Designing a nanobody against a MafI family immunity protein

The target was a MafI family immunity protein from Bacteroidota, or possibly one domain of it. Its binding site was a largely helical surface where acidic side chains lay among aromatic and aliphatic ones.

Target sequence: MKKKLAALIEGAKILGLPQRDLDSTNDFLINHEYGLCYDTVITQLYEYDIEIDNKIYSLISKIAKDLSLSEDDYLFMKDLVRV

Starting nanobody sequence: QVQLVESGGGLVQPGGSLRLSCAASGFPSGEFRRLFMGWFRQAPGQGLEAVAAIAEITRSPYYADSVKGRFTISRDNSKNTLYLQMNSLRAEDTAVYYCAADRNVPAYLGGEADYWGQGTLVTVSS

Residues were numbered sequentially along each chain, not by an antibody scheme. All structures and outcomes were computed predictions, untested by experiment.

At the start, the binder's CDR2 loop gathered Ala55, Ile57 and Thr58 around target Asp39. CDR1 leaned on target Asp39, Thr43 and Tyr46, while CDR3 reached from target Arg20 and Phe28 to Gln44, Glu47 and Tyr48. Each step made one or more swaps in the baseline, the best binder so far, and was judged against it.

The first step, Pro106 to Ala in CDR3, was predicted to be advantageous. Proline had rested against target Arg20, Asp21 and Ser24, whereas alanine touched only Arg20 and formed a backbone hydrogen bond to it. Binder Arg33 also gained a salt bridge to target Asp73, and binder Val105 reached target Thr40. Removing the proline ring may have freed the backbone to settle better. This design became the baseline.

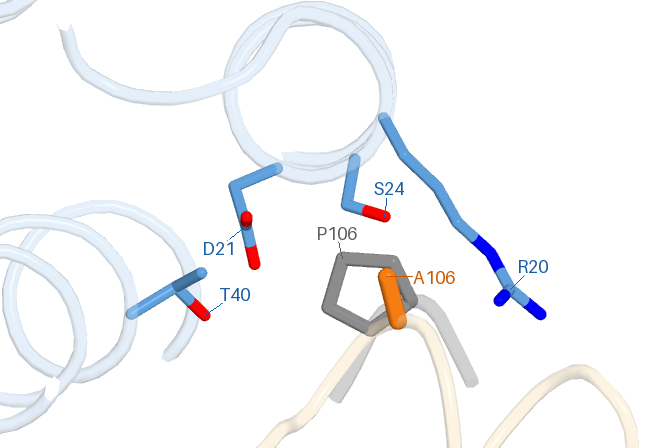
Pro106 to Ala, with the old side chain gray, the new one orange, and target Arg20, Asp21, Ser24 and Thr40 blue. In every panel, a dashed line is a polar contact in that particular model; only those that persist from model to model count as bonds in the text.

Swapping Glu56 to Ser and Thr58 to Val in CDR2 sent computed binding sharply down. Glu56 had only grazed target Asp39, but Thr58 had hydrogen-bonded to it and to the backbone of target Gly35. The variant could not be placed reliably. Valine resembles threonine in shape but lacks its hydroxyl, a plausible cause, although the swaps were not separated.

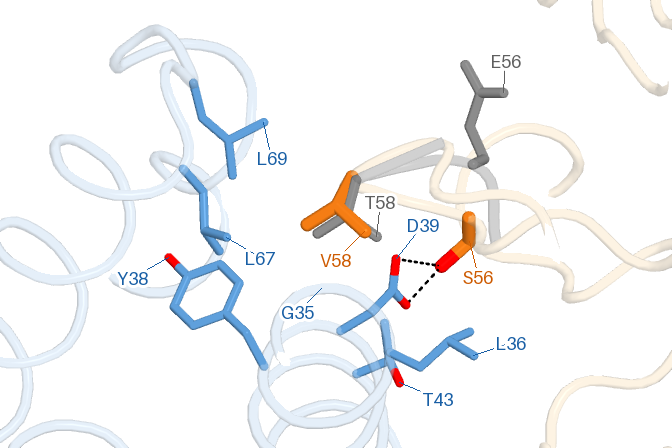
Thr58 to Val and Glu56 to Ser, with target Gly35, Tyr38 and Asp39.

Ser60 to Gly, also in CDR2, was expected to hurt badly. Serine had sat against target Gly35 and Leu36, and without it no dependable binding arrangement emerged. Glycine may have both removed a snug contact and loosened the loop.

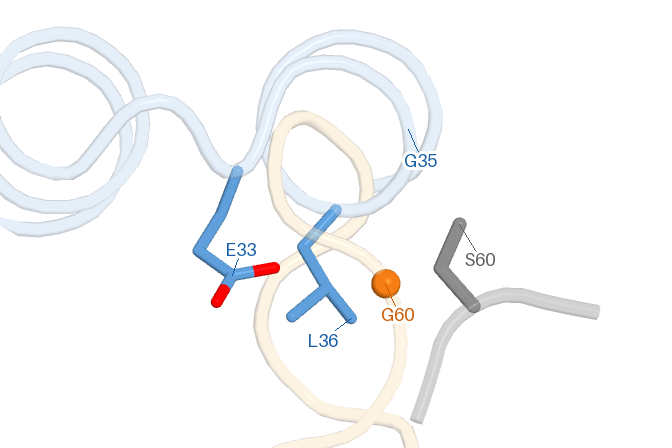
Ser60 to Gly, laid onto the earlier design's pose, with target Glu33, Gly35 and Leu36.

The next step paired Phe36 to Trp in CDR1 with Leu109 to Tyr in CDR3 and was predicted to be very damaging. Tryptophan kept the contact with target Leu36 and added Thr40, while tyrosine stayed on target Phe28. However, binder Asn104 lost its hydrogen bonds to target Asp21 and Gln44, and binder Glu112 lost its salt bridge to target Arg20. The larger rings may have displaced CDR3 from its polar partners.

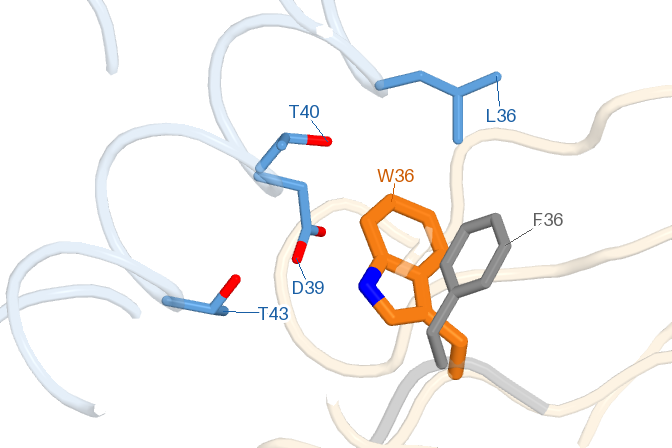
Phe36 to Trp, with target Leu36, Asp39, Thr40 and Thr43.

Computed binding went down with Arg103 to Asn and Asn104 to Thr in CDR3. Position 103 kept its backbone bond to target Gln44, but its salt bridge to target Glu47 became a hydrogen bond. Asn104 had hydrogen-bonded to target Asp21, Gln44 and Tyr48, whereas threonine merely rested on Gln44. An amide can donate and accept in several directions, which probably suited this polar patch.

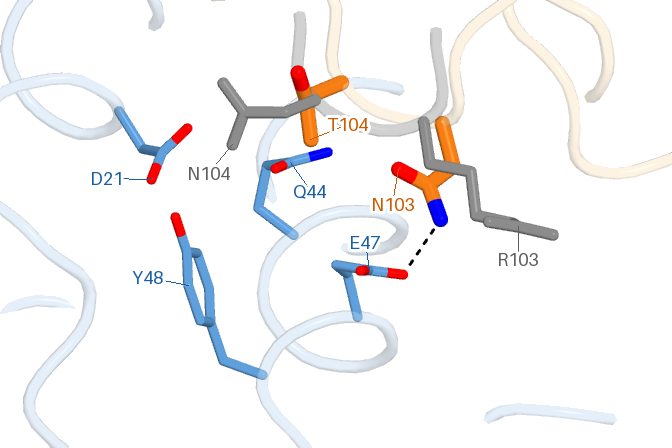
Arg103 to Asn and Asn104 to Thr, with target Asp21, Gln44, Glu47 and Tyr48.

Arg34 to Gln with Phe36 to Trp, both in CDR1, was predicted to be tolerated, without a gain. Glutamine gave up arginine's contacts with target Tyr46 and Phe76, while tryptophan touched target Phe28 as well as Leu36. Binder Arg33 lost its salt bridge, and binder Asn104 its bond to target Asp21. Gains and losses may have cancelled, and the baseline stayed. Tryptophan's acceptance here suggested that the earlier damage came from Tyr109 or from that combination.

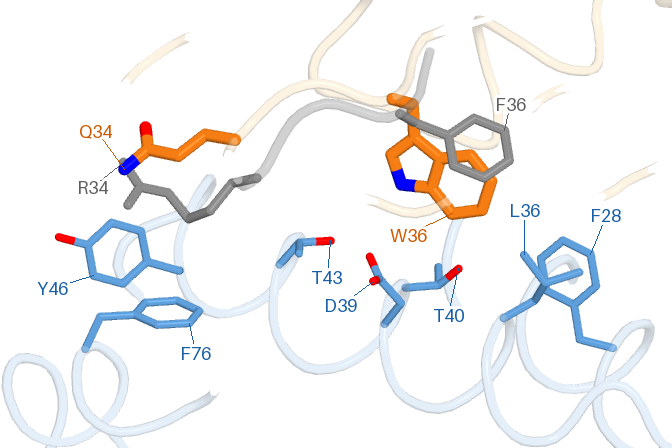
Phe36 to Trp and Arg34 to Gln, with target Phe28, Leu36, Tyr46 and Phe76.

In CDR2, Ile57 to Arg was predicted to be severely harmful. Isoleucine had nestled against target Ile42, Asp73 and Phe76 while its backbone bonded to target Asp39. Arginine gave no trustworthy model of the complex. Despite the nearby acids, this partly greasy spot seemed to need a compact hydrophobic side chain.

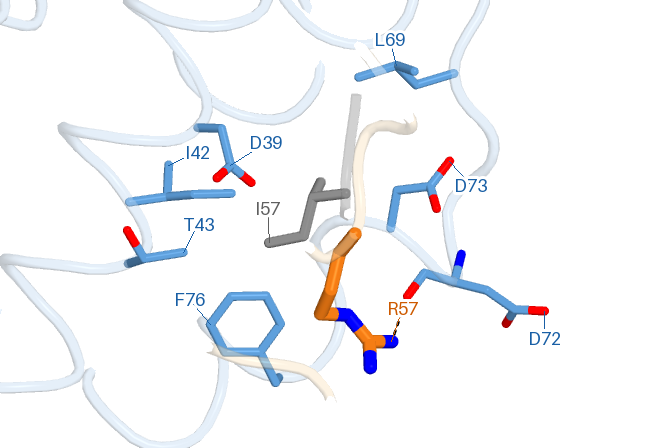
Ile57 to Arg, with target Asp39, Ile42, Asp73 and Phe76.

Thr58 to Ala in CDR2 and Asn104 to Ala in CDR3 were together expected to hurt greatly. The swaps removed side chains from hydrogen-bonding sites at target Gly35 and Asp39 and at target Asp21, Gln44 and Tyr48. No convincing placement remained, and the loss could not be assigned to either swap alone.

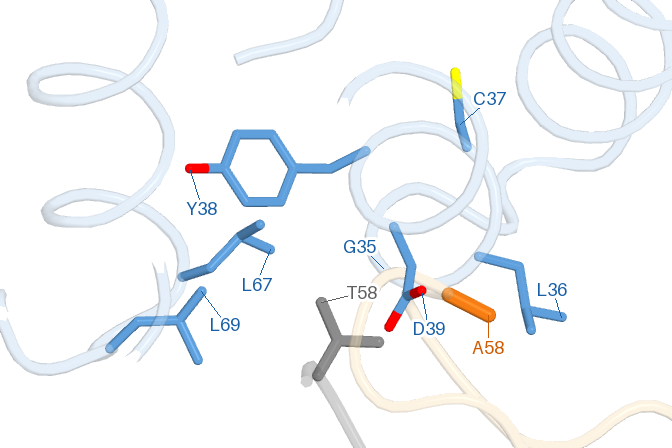
Thr58 to Ala, laid onto the earlier design's pose, with target Gly35, Tyr38 and Asp39.

A step combining Arg103 to Thr and Ala106 to Gln in CDR3 was predicted to be damaging. Threonine retained the backbone bond to target Gln44 but lost target Glu47 entirely. Glutamine stayed on target Arg20 and added a hydrogen bond to Ser24, yet binder Leu109 left target Phe28 and binder Glu112 lost its salt bridge to Arg20. The new bond apparently could not repay these losses.

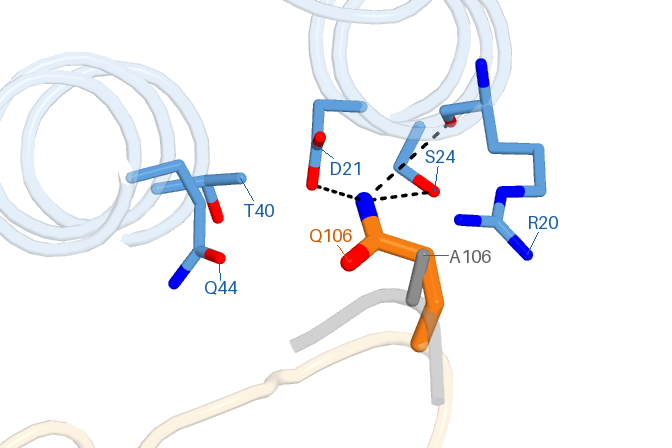
Ala106 to Gln, with target Arg20, Asp21 and Ser24.

With Arg34 to Trp in CDR1 and Ile57 to Lys in CDR2, computed binding went far down. Both original residues had touched target Phe76, and the variant could not be positioned with confidence. Lysine repeated the introduction of positive charge at position 57, a likely problem, though tryptophan may have contributed.

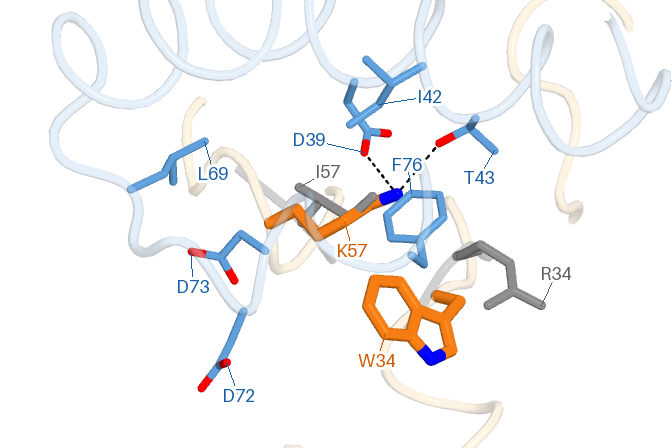
Ile57 to Lys and Arg34 to Trp, with target Ile42, Asp73 and Phe76.

Glu56 to Gly in CDR2 was predicted to be highly advantageous. Either residue only brushed target Asp39, so the contacts did not explain the gain. Removing a negative charge near that aspartate may have relieved repulsion, or glycine may have allowed a more comfortable backbone turn. Gly56 joined Ala106 in the baseline.

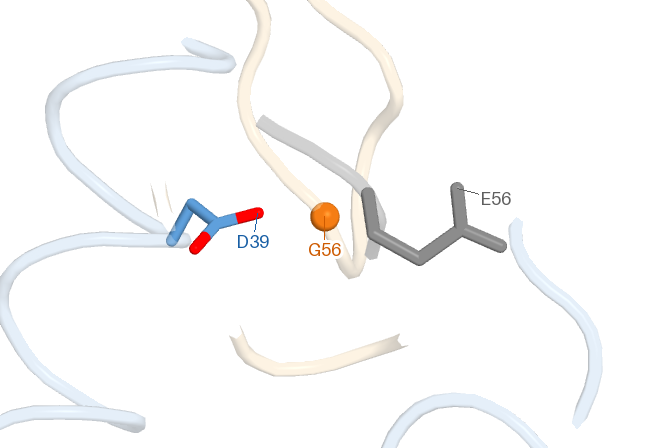
Glu56 to Gly, with target Asp39.

The CDR3 swap Val105 to Phe was expected to hurt. Valine had touched both Phe28 and Thr40 of the target, while phenylalanine kept only Phe28. The small branched side chain probably fitted between them better than a ring did.

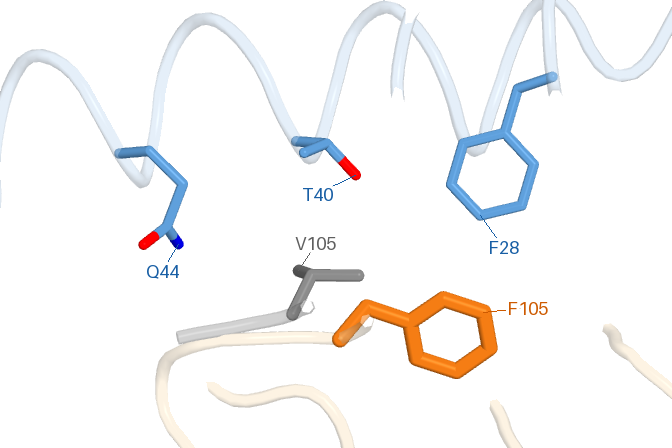
Val105 to Phe, with target Phe28, Thr40 and Gln44.

Arg33 to Lys in CDR1 with Ala107 to Gly in CDR3 brought computed binding up. Position 33 traded its salt bridge to target Asp73 for a hydrogen bond to the backbone of target Asp72 and contact with Phe76. Position 107 lost a marginal touch on target Arg20, and binder Val105 gained a backbone bond to target Gln44. Either lysine's fit or a more pliable CDR3 could have been responsible, and both swaps were carried forward.

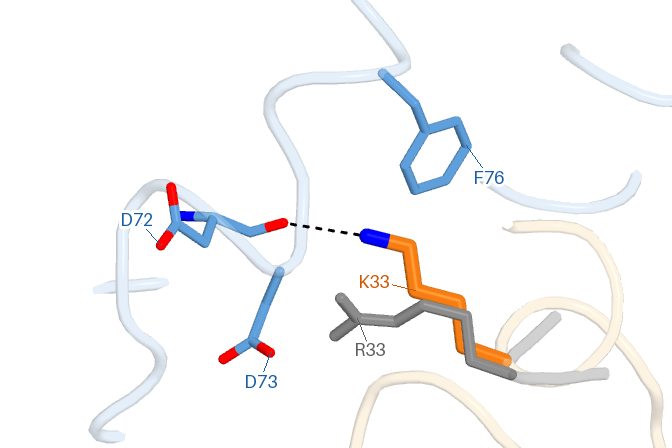
Arg33 to Lys, with target Asp72, Asp73 and Phe76.

Swapping Arg34 to Lys in CDR1 and Gly56 to Asp in CDR2 was predicted to be very harmful. Lysine left target Tyr46 and Phe76 and scarcely reached Thr43. Aspartate lacked the backbone bond that Gly56 by then made to target Asp39, and it put an acid back near an acid. Binder Lys33 and Val105 also lost their new hydrogen bonds. Lost aromatic contact and charge repulsion were both plausible causes.

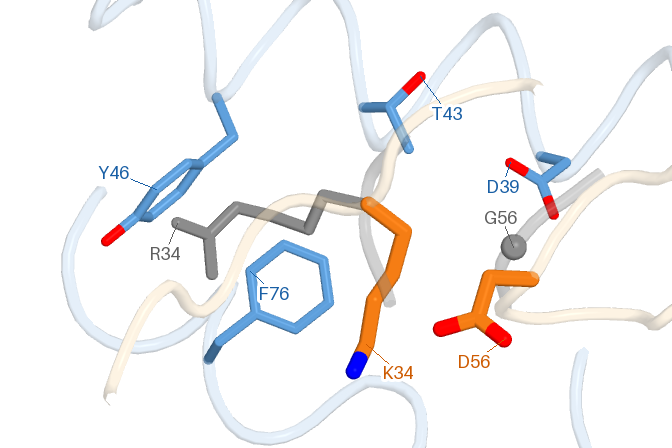
Arg34 to Lys and Gly56 to Asp, with target Asp39, Thr43, Tyr46 and Phe76.

Ala55 to Val and Ser60 to Lys, both in CDR2, drove computed binding steeply down. Alanine had lain against target Asp39, and serine against target Gly35 and Leu36. With both enlarged, no credible complex was found, suggesting little spare room at one or both positions.

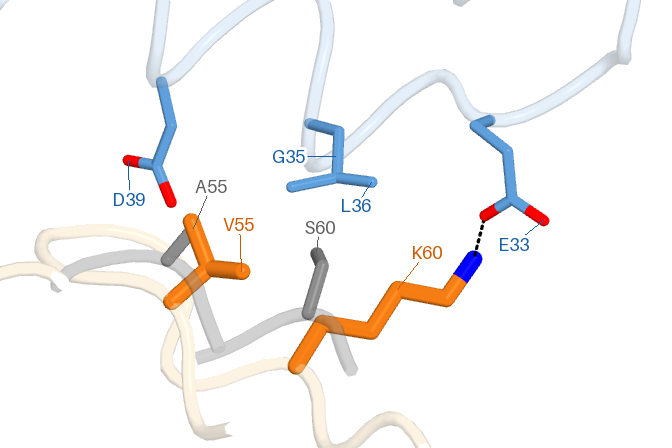
Ala55 to Val and Ser60 to Lys, with target Glu33, Gly35, Leu36 and Asp39.

Gly56 to Arg in CDR2 was predicted to be strongly damaging. Arginine kept the backbone bond to target Asp39, added a salt bridge to it, and hydrogen-bonded to target Thr43 and Gln44. Elsewhere, binder Lys33, Arg34 and Ser60 lost contacts with target Asp72, Phe76 and Leu36, respectively. Making room for the long side chain may have shifted both loops, outweighing attractive local chemistry.

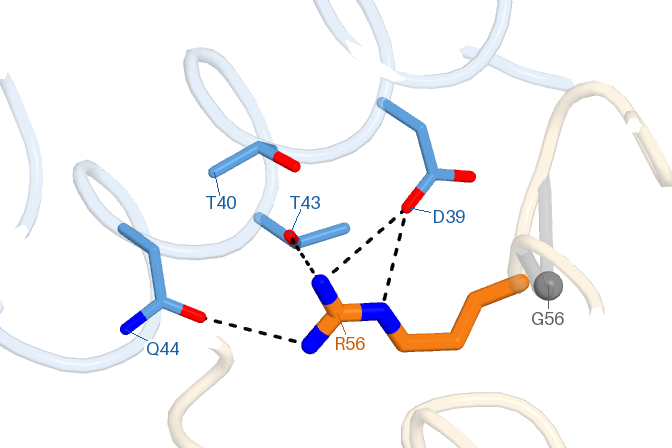
Gly56 to Arg, with target Asp39, Thr40, Thr43 and Gln44.

In CDR3, Leu109 to Ile was expected to hurt. Leucine had rested on target Phe28, whereas isoleucine only skimmed it and Ser24. Binder Val105 picked up Phe28 but lost its hold on target Gln44. Branching closer to the backbone probably left isoleucine poorly shaped to reach the ring.

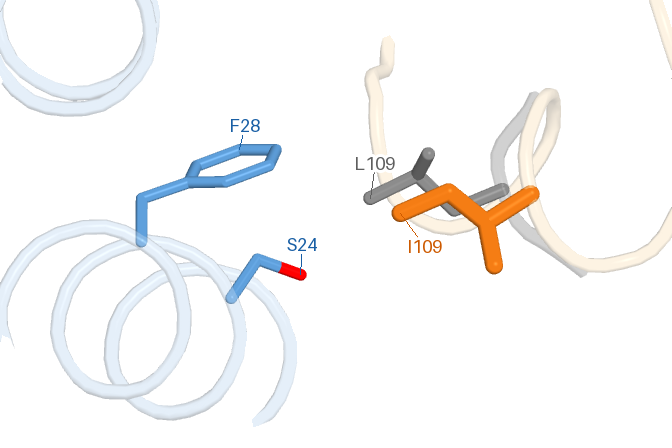
Leu109 to Ile, with target Ser24 and Phe28.

The best design overall carried Arg33 to Lys, Glu56 to Gly, Pro106 to Ala and Ala107 to Gly. Its computed binding was far above that of the start, and its interface was modelled with confidence.

Final sequence: QVQLVESGGGLVQPGGSLRLSCAASGFPSGEFKRLFMGWFRQAPGQGLEAVAAIAGITRSPYYADSVKGRFTISRDNSKNTLYLQMNSLRAEDTAVYYCAADRNVAGYLGGEADYWGQGTLVTVSS

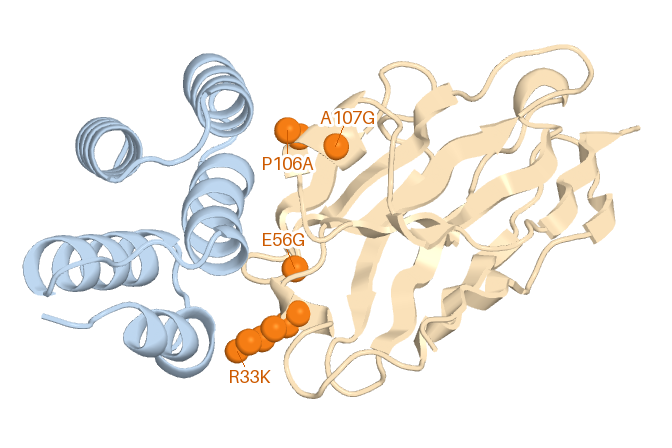
The whole final complex, with the target pale blue, the binder pale orange and side chains that differ from the start as orange spheres.

The predictions favored a compact CDR2 fitted closely around target Gly35 and Asp39. That meant small Ala55 and Ser60, glycine at 56, hydrophobic Ile57 against target Ile42 and Phe76, and a hydrogen-bonding Thr58. In CDR1 they favored the long side chains of Lys33 and Arg34 along the target's Phe76 and Tyr46 patch, with an aromatic residue at binder position 36. In CDR3 they favored Arg103 beside target Glu47, the Asn104 amide at target Gln44 and Tyr48, modest side chains from 105 to 107, and Leu109 on target Phe28.

They disfavored charge or bulk at binder position 56, positive charge at 57, glycine at 60, a large ring at 105 and isoleucine at 109. Above all, they disfavored swaps that added local contacts while costing the loops their hold elsewhere.